# Mutations in a minibinder against a group II intron maturase

The target was a bacterial group II intron reverse transcriptase/maturase.

Target sequence: MLEALEKGVKGGVWFSLIDKVYRPSTLYAAWLTVKANKGSAGTDRQSIRDFERNLDDNLTRLHQELQEGRYRPRPIRRVYIDKPGSKAKRPLGIPCVRDRVVQAALRLVIEPIFEREFVETR

Starting binder sequence: MREAFREAVIEKYGEDVDEEDIEDYVELAEFLTISALAYAKLSKEDPEAAKELYDLVSKLMSGYISDDELEEIFKNGGSLEDAIEFVIEIMLFQ

All structures and effects described here are model-based predictions, untested by experiment.

## L42V + L60E

Due to L42V + L60E, the predicted interaction was severely undermined, and the starting sequence remained the working design. In binder helix 2, Val42 retained target Trp14 but no longer reached Ile113. In helix 3, Glu60 hydrogen-bonded to target Tyr71, against which leucine had packed. Placing a charge beside target Val102 may have been costly, although the mutations were not separated.

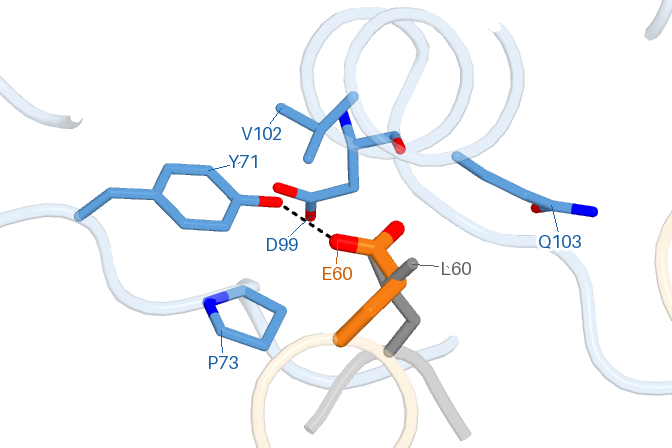
L60E beside target Tyr71, Val102 and Gln103, with the old side chain gray, the new one orange and target residues blue. Only one of the repeated predictions is pictured each time, with dashes for its possible hydrogen bonds; the text goes by what most predictions agree on, which may be fewer bonds.

## I34Q + L37K

In the model, I34Q + L37K seemed inconsequential for binding and was not kept. Binder Ile34 had packed against target Arg107, Ile110 and Phe114, whereas glutamine only grazed the first two. Lys37 maintained the contact with target Phe114, plausibly through its aliphatic stem. The binder also shifted, and new contacts elsewhere may have offset the losses.

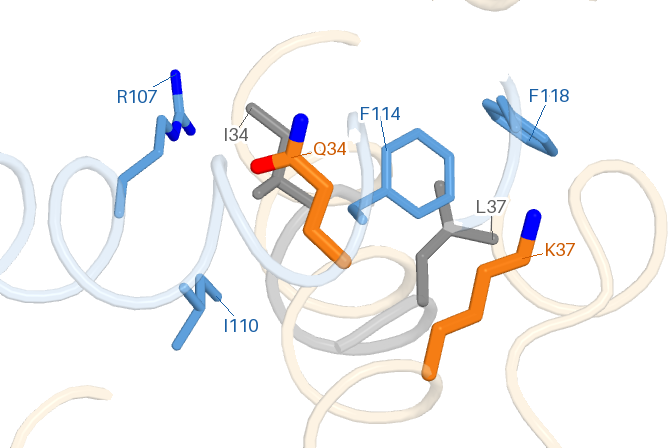
I34Q + L37K with target Arg107, Ile110, Phe114 and Phe118.

## E27D + G63Q

With E27D + G63Q, the binder was predicted to bind more tightly, and this mutant became the working design. Gly63 in binder helix 3 had made no lasting contact. Glutamine packed against target Pro75 and Ile76 and hydrogen-bonded to the backbone of Arg74 and Ile76, a plausible benefit because loops expose unpaired peptide groups. Binder residue 27 stayed marginal, but its contribution was not isolated.

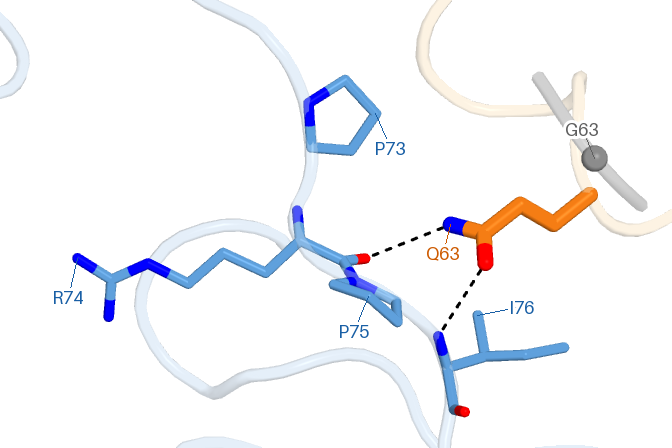
G63Q beside the target loop from Pro73 to Ile76.

## A38K + E52I

The A38K + E52I mutant was expected to bind less tightly than the working design and was discarded. Glu52 in binder helix 3 had hydrogen-bonded to target Ser16 and the backbone of Leu17 and Ile18. Isoleucine, which cannot accept such bonds, only packed against Ile18. In binder helix 2, Lys38 retained target Ile110 but lost Phe114.

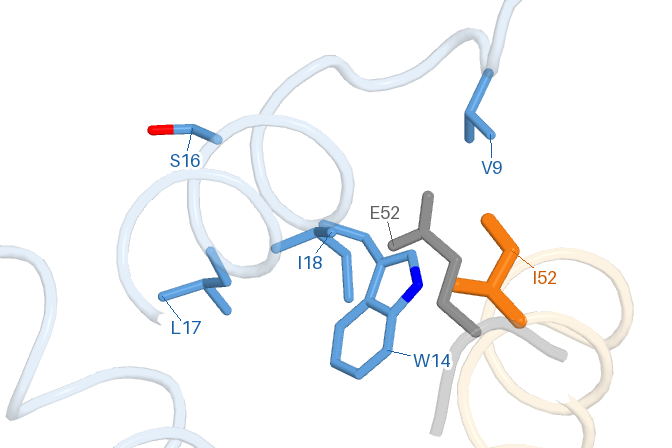
E52I near target Ser16, Leu17 and Ile18.

## D24I + L37M

For D24I + L37M, predicted binding improved, and both mutations were carried forward. Asp24 in binder helix 2 had scarcely reached target Ile94, whereas isoleucine packed against Gly39, Ile94, Pro95 and Arg100. Nearby, binder Asp21 gained hydrogen bonds to target Ser40. Met37 preserved leucine's contacts with target Phe114 and Phe118, so the new hydrophobic packing at position 24 was the likelier, though unproven, explanation.

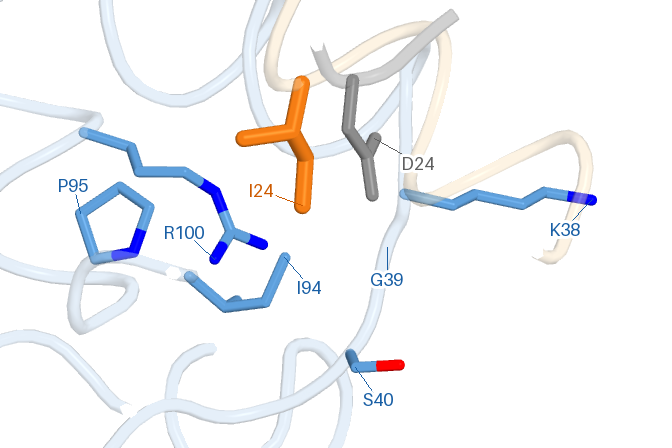
D24I among target Gly39, Ile94, Pro95 and Arg100.

## Y13F + V17L + E20D

Y13F + V17L + E20D left computed affinity essentially as it was and was not adopted. Phe13 in binder helix 1 still packed against target Ile81 and Leu92, but lacked the hydroxyl that had bonded to the Arg90 backbone, suggesting that this bond was dispensable. Binder Leu17 lost the contact with target Tyr80, while Asp20 retained target Lys38.

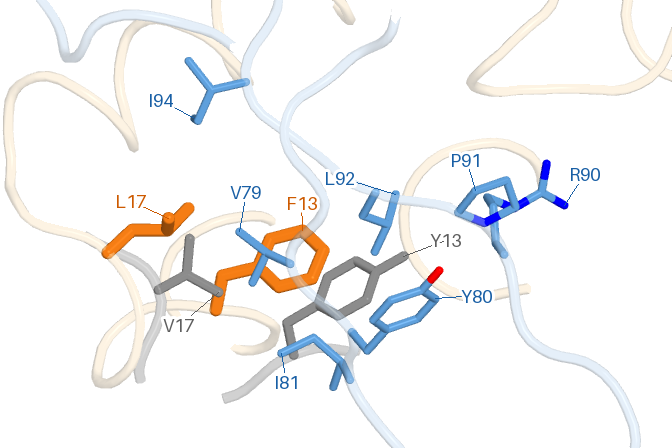
Y13F + V17L near target Tyr80, Ile81, Arg90 and Leu92.

## A38W + L53V

The predicted interaction was undisturbed by A38W + L53V, and the working design stood. Binder Trp38 added target Leu17 to alanine's contacts with Ile110 and Ile113. In helix 3, the shorter Val53 kept target Leu106 but lost Ile110. Added and removed bulk may have balanced on this hydrophobic surface.

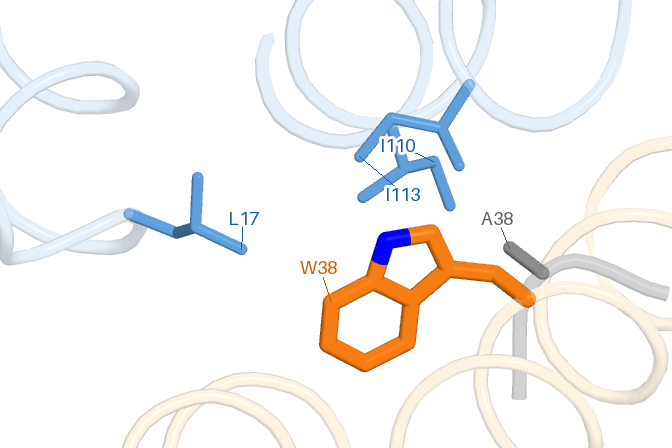
A38W against target Leu17, Ile110 and Ile113.

## D27W + K59I + E69K

D27W + K59I + E69K seemed unfavorable to binding in the model and was dropped. Binder Trp27 packed against target Gln103, Ala104 and Arg107 but gave up the hydrogen bond to Asn37. Binder Ile59 lost lysine's bond to the target Tyr71 backbone, and the charge reversal at position 69 in helix 4 removed a salt bridge with target Arg90. The added packing apparently did not repay these polar losses.

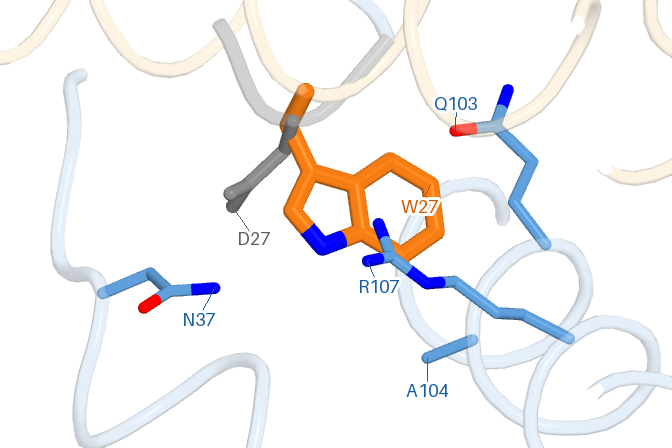
D27W with target Asn37, Gln103, Ala104 and Arg107.

## Y64N + L80W + M91G

With Y64N + L80W + M91G, the binder was predicted to bind about as tightly, and the mutations were not retained. Binder Asn64 exchanged tyrosine's packing on target Ile76 and Gly93 for Leu92, while still hydrogen-bonding to the Gly93 backbone. In binder helix 5, Trp80 kept target Phe114 but lost Phe118, and residue 91 remained peripheral.

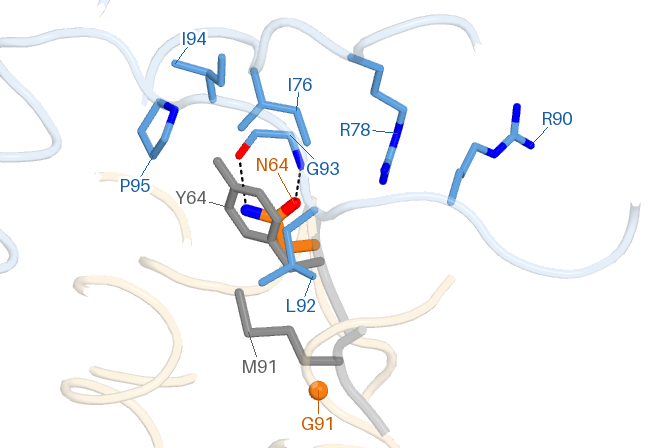
Y64N + M91G near target Ile76, Arg90, Leu92 and Gly93.

## D18S + L56F

The D18S + L56F mutant was expected to bind about as tightly as the working design, which it did not replace. Phe56 in binder helix 3 reached beyond target Leu106 to Ile18, Val21 and Val102. However, binder Leu60 lost Val102, and loop residue 18 lost its backbone hydrogen bond to target Tyr80, possibly cancelling any gain.

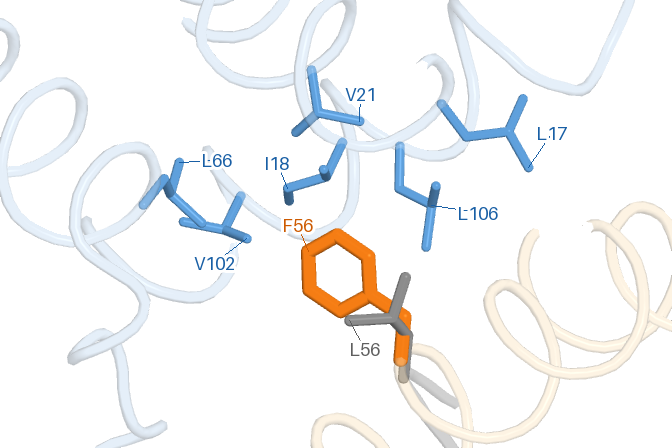
L56F among target Ile18, Val21, Val102 and Leu106.

## Y13V + E52L

For Y13V + E52L, predicted binding worsened, and the mutant was discarded. Binder Val13 scarcely reached target Ile81 and Leu92, where the aromatic ring had rested. Binder Leu52 contacted target Trp14 but, like isoleucine earlier, could not reproduce glutamate's bonds to the Leu17 and Ile18 backbone. Either loss could have mattered.

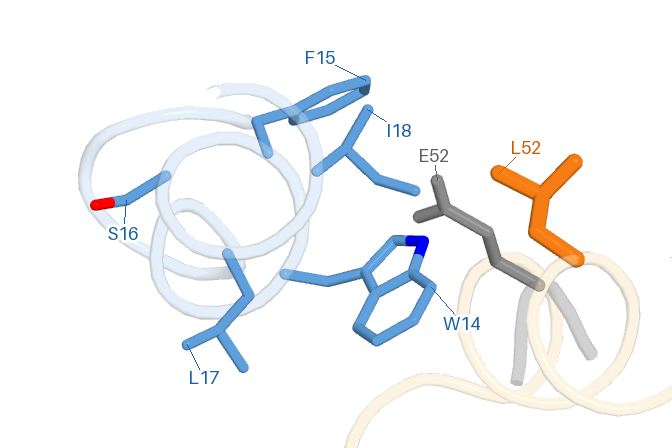
E52L beside the target segment from Trp14 to Ile18.

## Y13D + L53Y

Y13D + L53Y weakened computed affinity and was not kept. Binder Asp13, small and charged, lost the packing against target Ile81 and Leu92. Binder Tyr53 added target Leu17 and a hydrogen bond to the Leu106 backbone, but neighboring Glu52 lost its bond to the Leu17 backbone. Removal of the ring at position 13 or crowding around 53 may have been responsible.

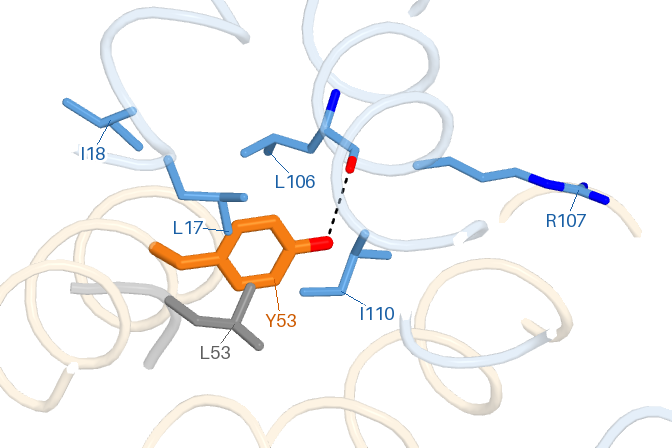
L53Y with target Leu17, Leu106 and Ile110.

## D16E + E20D + D21T

Under D16E + E20D + D21T, the predicted interaction was essentially undisturbed, and the working design was retained. Binder Thr21 lost aspartate's hydrogen bonds to target Ser40 and Tyr80 but packed against Leu92 and Ile94, so those bonds appeared replaceable. Binder Asp20 moved from target Lys38 to Gly39, and loop residue Glu16 made no lasting contact.

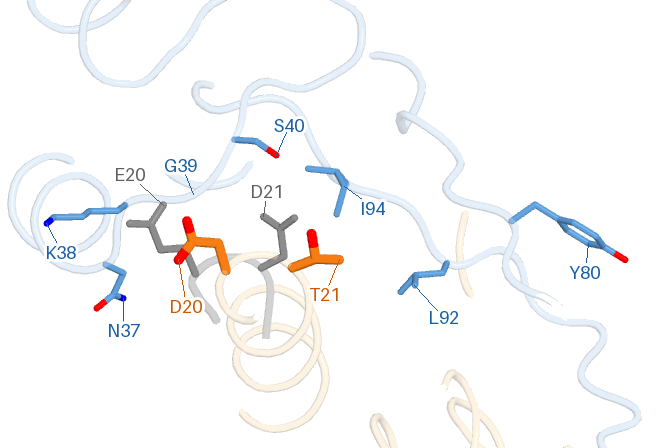
D21T + E20D near target Lys38, Gly39, Ser40, Tyr80 and Ile94.

## F31Y + L56I

In the model, F31Y + L56I seemed unfavorable to binding and was dropped. Phe31 in binder helix 2 had packed against target Gln103, Leu106 and Arg107, whereas tyrosine retained only Gln103, perhaps because its hydroxyl was poorly accommodated. The β-branched binder Ile56 also only grazed target Leu106, so both mutations loosened packing on the same residue.

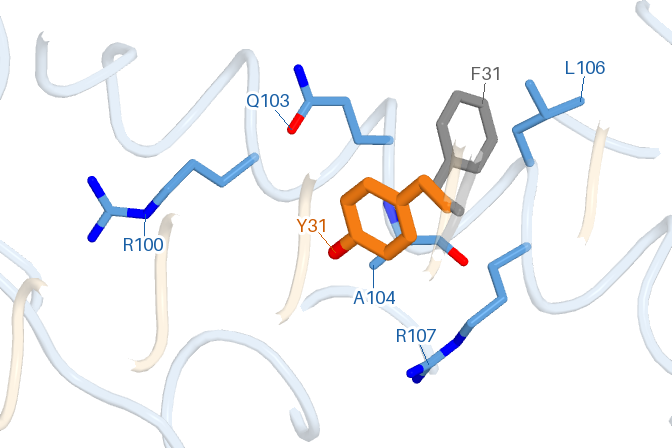
F31Y with target Gln103, Leu106 and Arg107.

## M1L + E52A + Q63H

With M1L + E52A + Q63H, the binder was predicted to bind less tightly, and the mutations were rejected. Binder Ala52 lost all of glutamate's contacts with target Ser16, Leu17 and Ile18. Binder His63 preserved packing and the bond to the target Arg74 backbone, but not that to Ile76. Binder residue 1 stayed off the interface, leaving the lost hydrogen bonds as a likely cause.

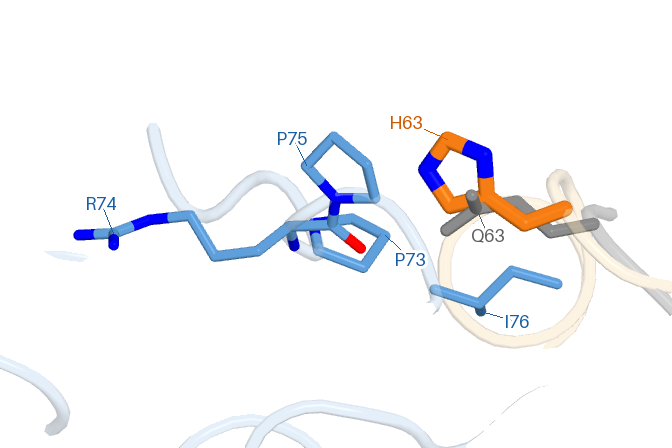
Q63H beside target Arg74, Pro75 and Ile76.

## D21L + L60F

The D21L + L60F mutant was expected to bind less tightly than the working design and was discarded. Binder Leu21 traded hydrogen bonds for packing on target Val79, Leu92 and Ile94, resembling the exchange tolerated with threonine. Binder Phe60 contacted target Asp99 and Gln103 instead of Tyr71 and Val102, suggesting that the ring fitted leucine's site poorly.

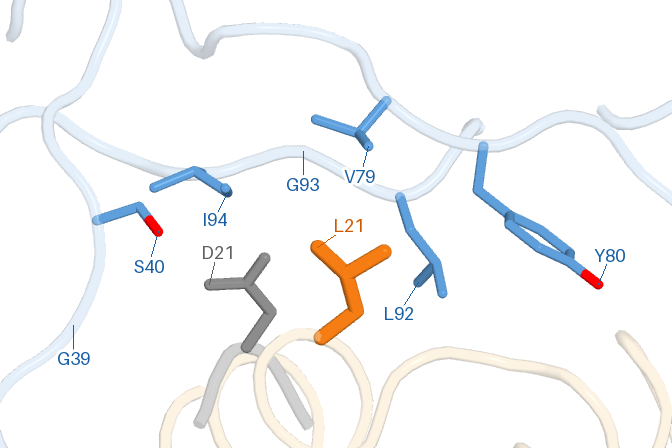
D21L near target Ser40, Val79, Tyr80, Leu92 and Ile94.

## D16N + Y64D

For D16N + Y64D, predicted binding stayed about where it was, and neither mutation was adopted. Binder Asp64 lost the packing on target Ile76 and Gly93 and retained only a main-chain bond to Arg90, while binder Asn16 remained marginal. Together with the Asn64 mutant, this suggested that the ring at position 64 was not essential.

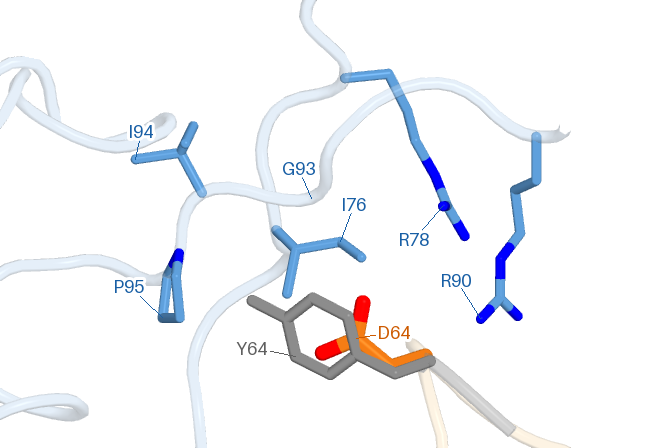
Y64D near target Ile76, Arg90 and Gly93.

## K12Q + E48D

K12Q + E48D left computed affinity about the same and was not carried forward. In binder helix 1, Lys12 had only brushed target Ala88, and glutamine similarly brushed Lys89. Binder residue 48 made no lasting contact in either form, so little was gained or lost at these positions.

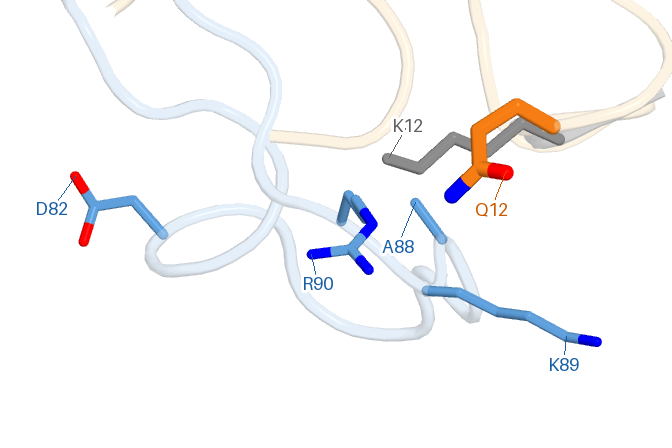
K12Q near target Ala88 and Lys89.

## K12R + Y13F + D27N

Due to K12R + Y13F + D27N, the predicted interaction was reinforced, and this mutant became the working design. Binder Arg12 formed a salt bridge with target Asp82, packed against Ala88 and Leu92, and hydrogen-bonded to the Arg90 backbone, while its main chain paired with that of Lys83. Binder Phe13 extended its packing to target Tyr80 and Asp82. Binder Asn27 kept the bond to target Asn37 and added a main-chain bond to Gln103. Arginine's long, hydrogen-bond-rich side chain plausibly suited this loop, but no mutant isolated its effect.

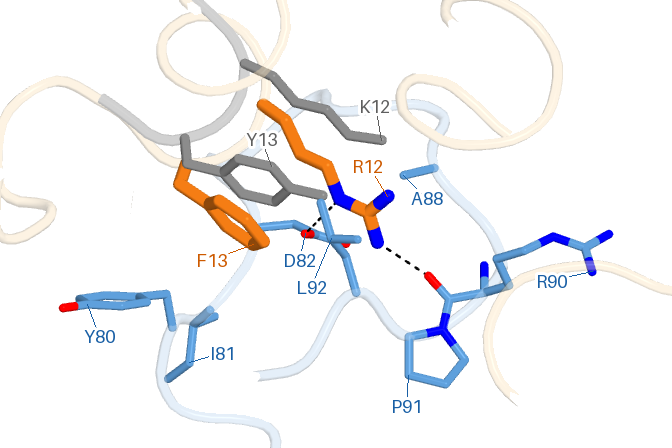
K12R + Y13F with target Tyr80, Ile81, Asp82, Ala88, Arg90 and Leu92.

## Final design and target preferences

The best design differed from the start by K12R + Y13F + D24I + E27N + L37M + G63Q. It was predicted to bind far better, with a confidently modelled interface.

Final binder sequence: MREAFREAVIERFGEDVDEEDIEIYVNLAEFLTISAMAYAKLSKEDPEAAKELYDLVSKLMSQYISDDELEEIFKNGGSLEDAIEFVIEIMLFQ

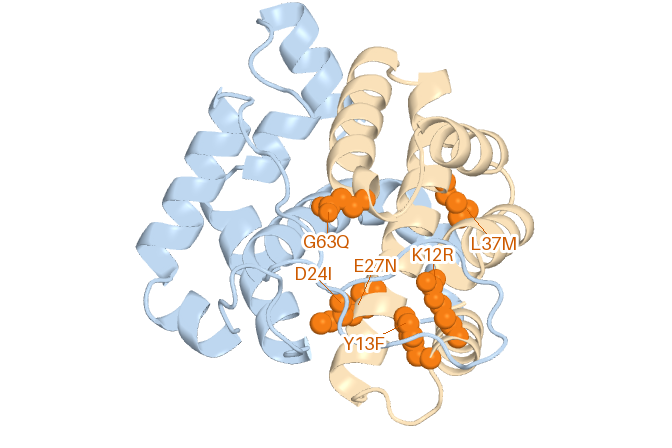
The final complex, with the target pale blue, the binder pale orange and side chains that differ from the start as orange spheres.

With the caveat that mutations were always combined, the predictions favored hydrophobic packing beside polar side chains that bond to the target backbone. The hydrophobic anchors were binder Phe31 on target Leu106, Leu60 on target Tyr71 and Val102, Ile24 on target Ile94 and Pro95, and an aromatic residue 13 on target Ile81 and Leu92. The favored polar residues were binder Arg12 at target Asp82, Glu52 at the target Leu17 and Ile18 backbone, Gln63 along the target loop from Arg74 to Ile76, and possibly Asn27 at target Asn37 and Glu69 at target Arg90.

Binder positions 34, 37 and 64 tolerated polar replacements. The predictions argued against nonpolar residues at 52, small residues at 13, glutamate or phenylalanine at 60 and, less certainly, tyrosine at 31 and a positive charge at 69.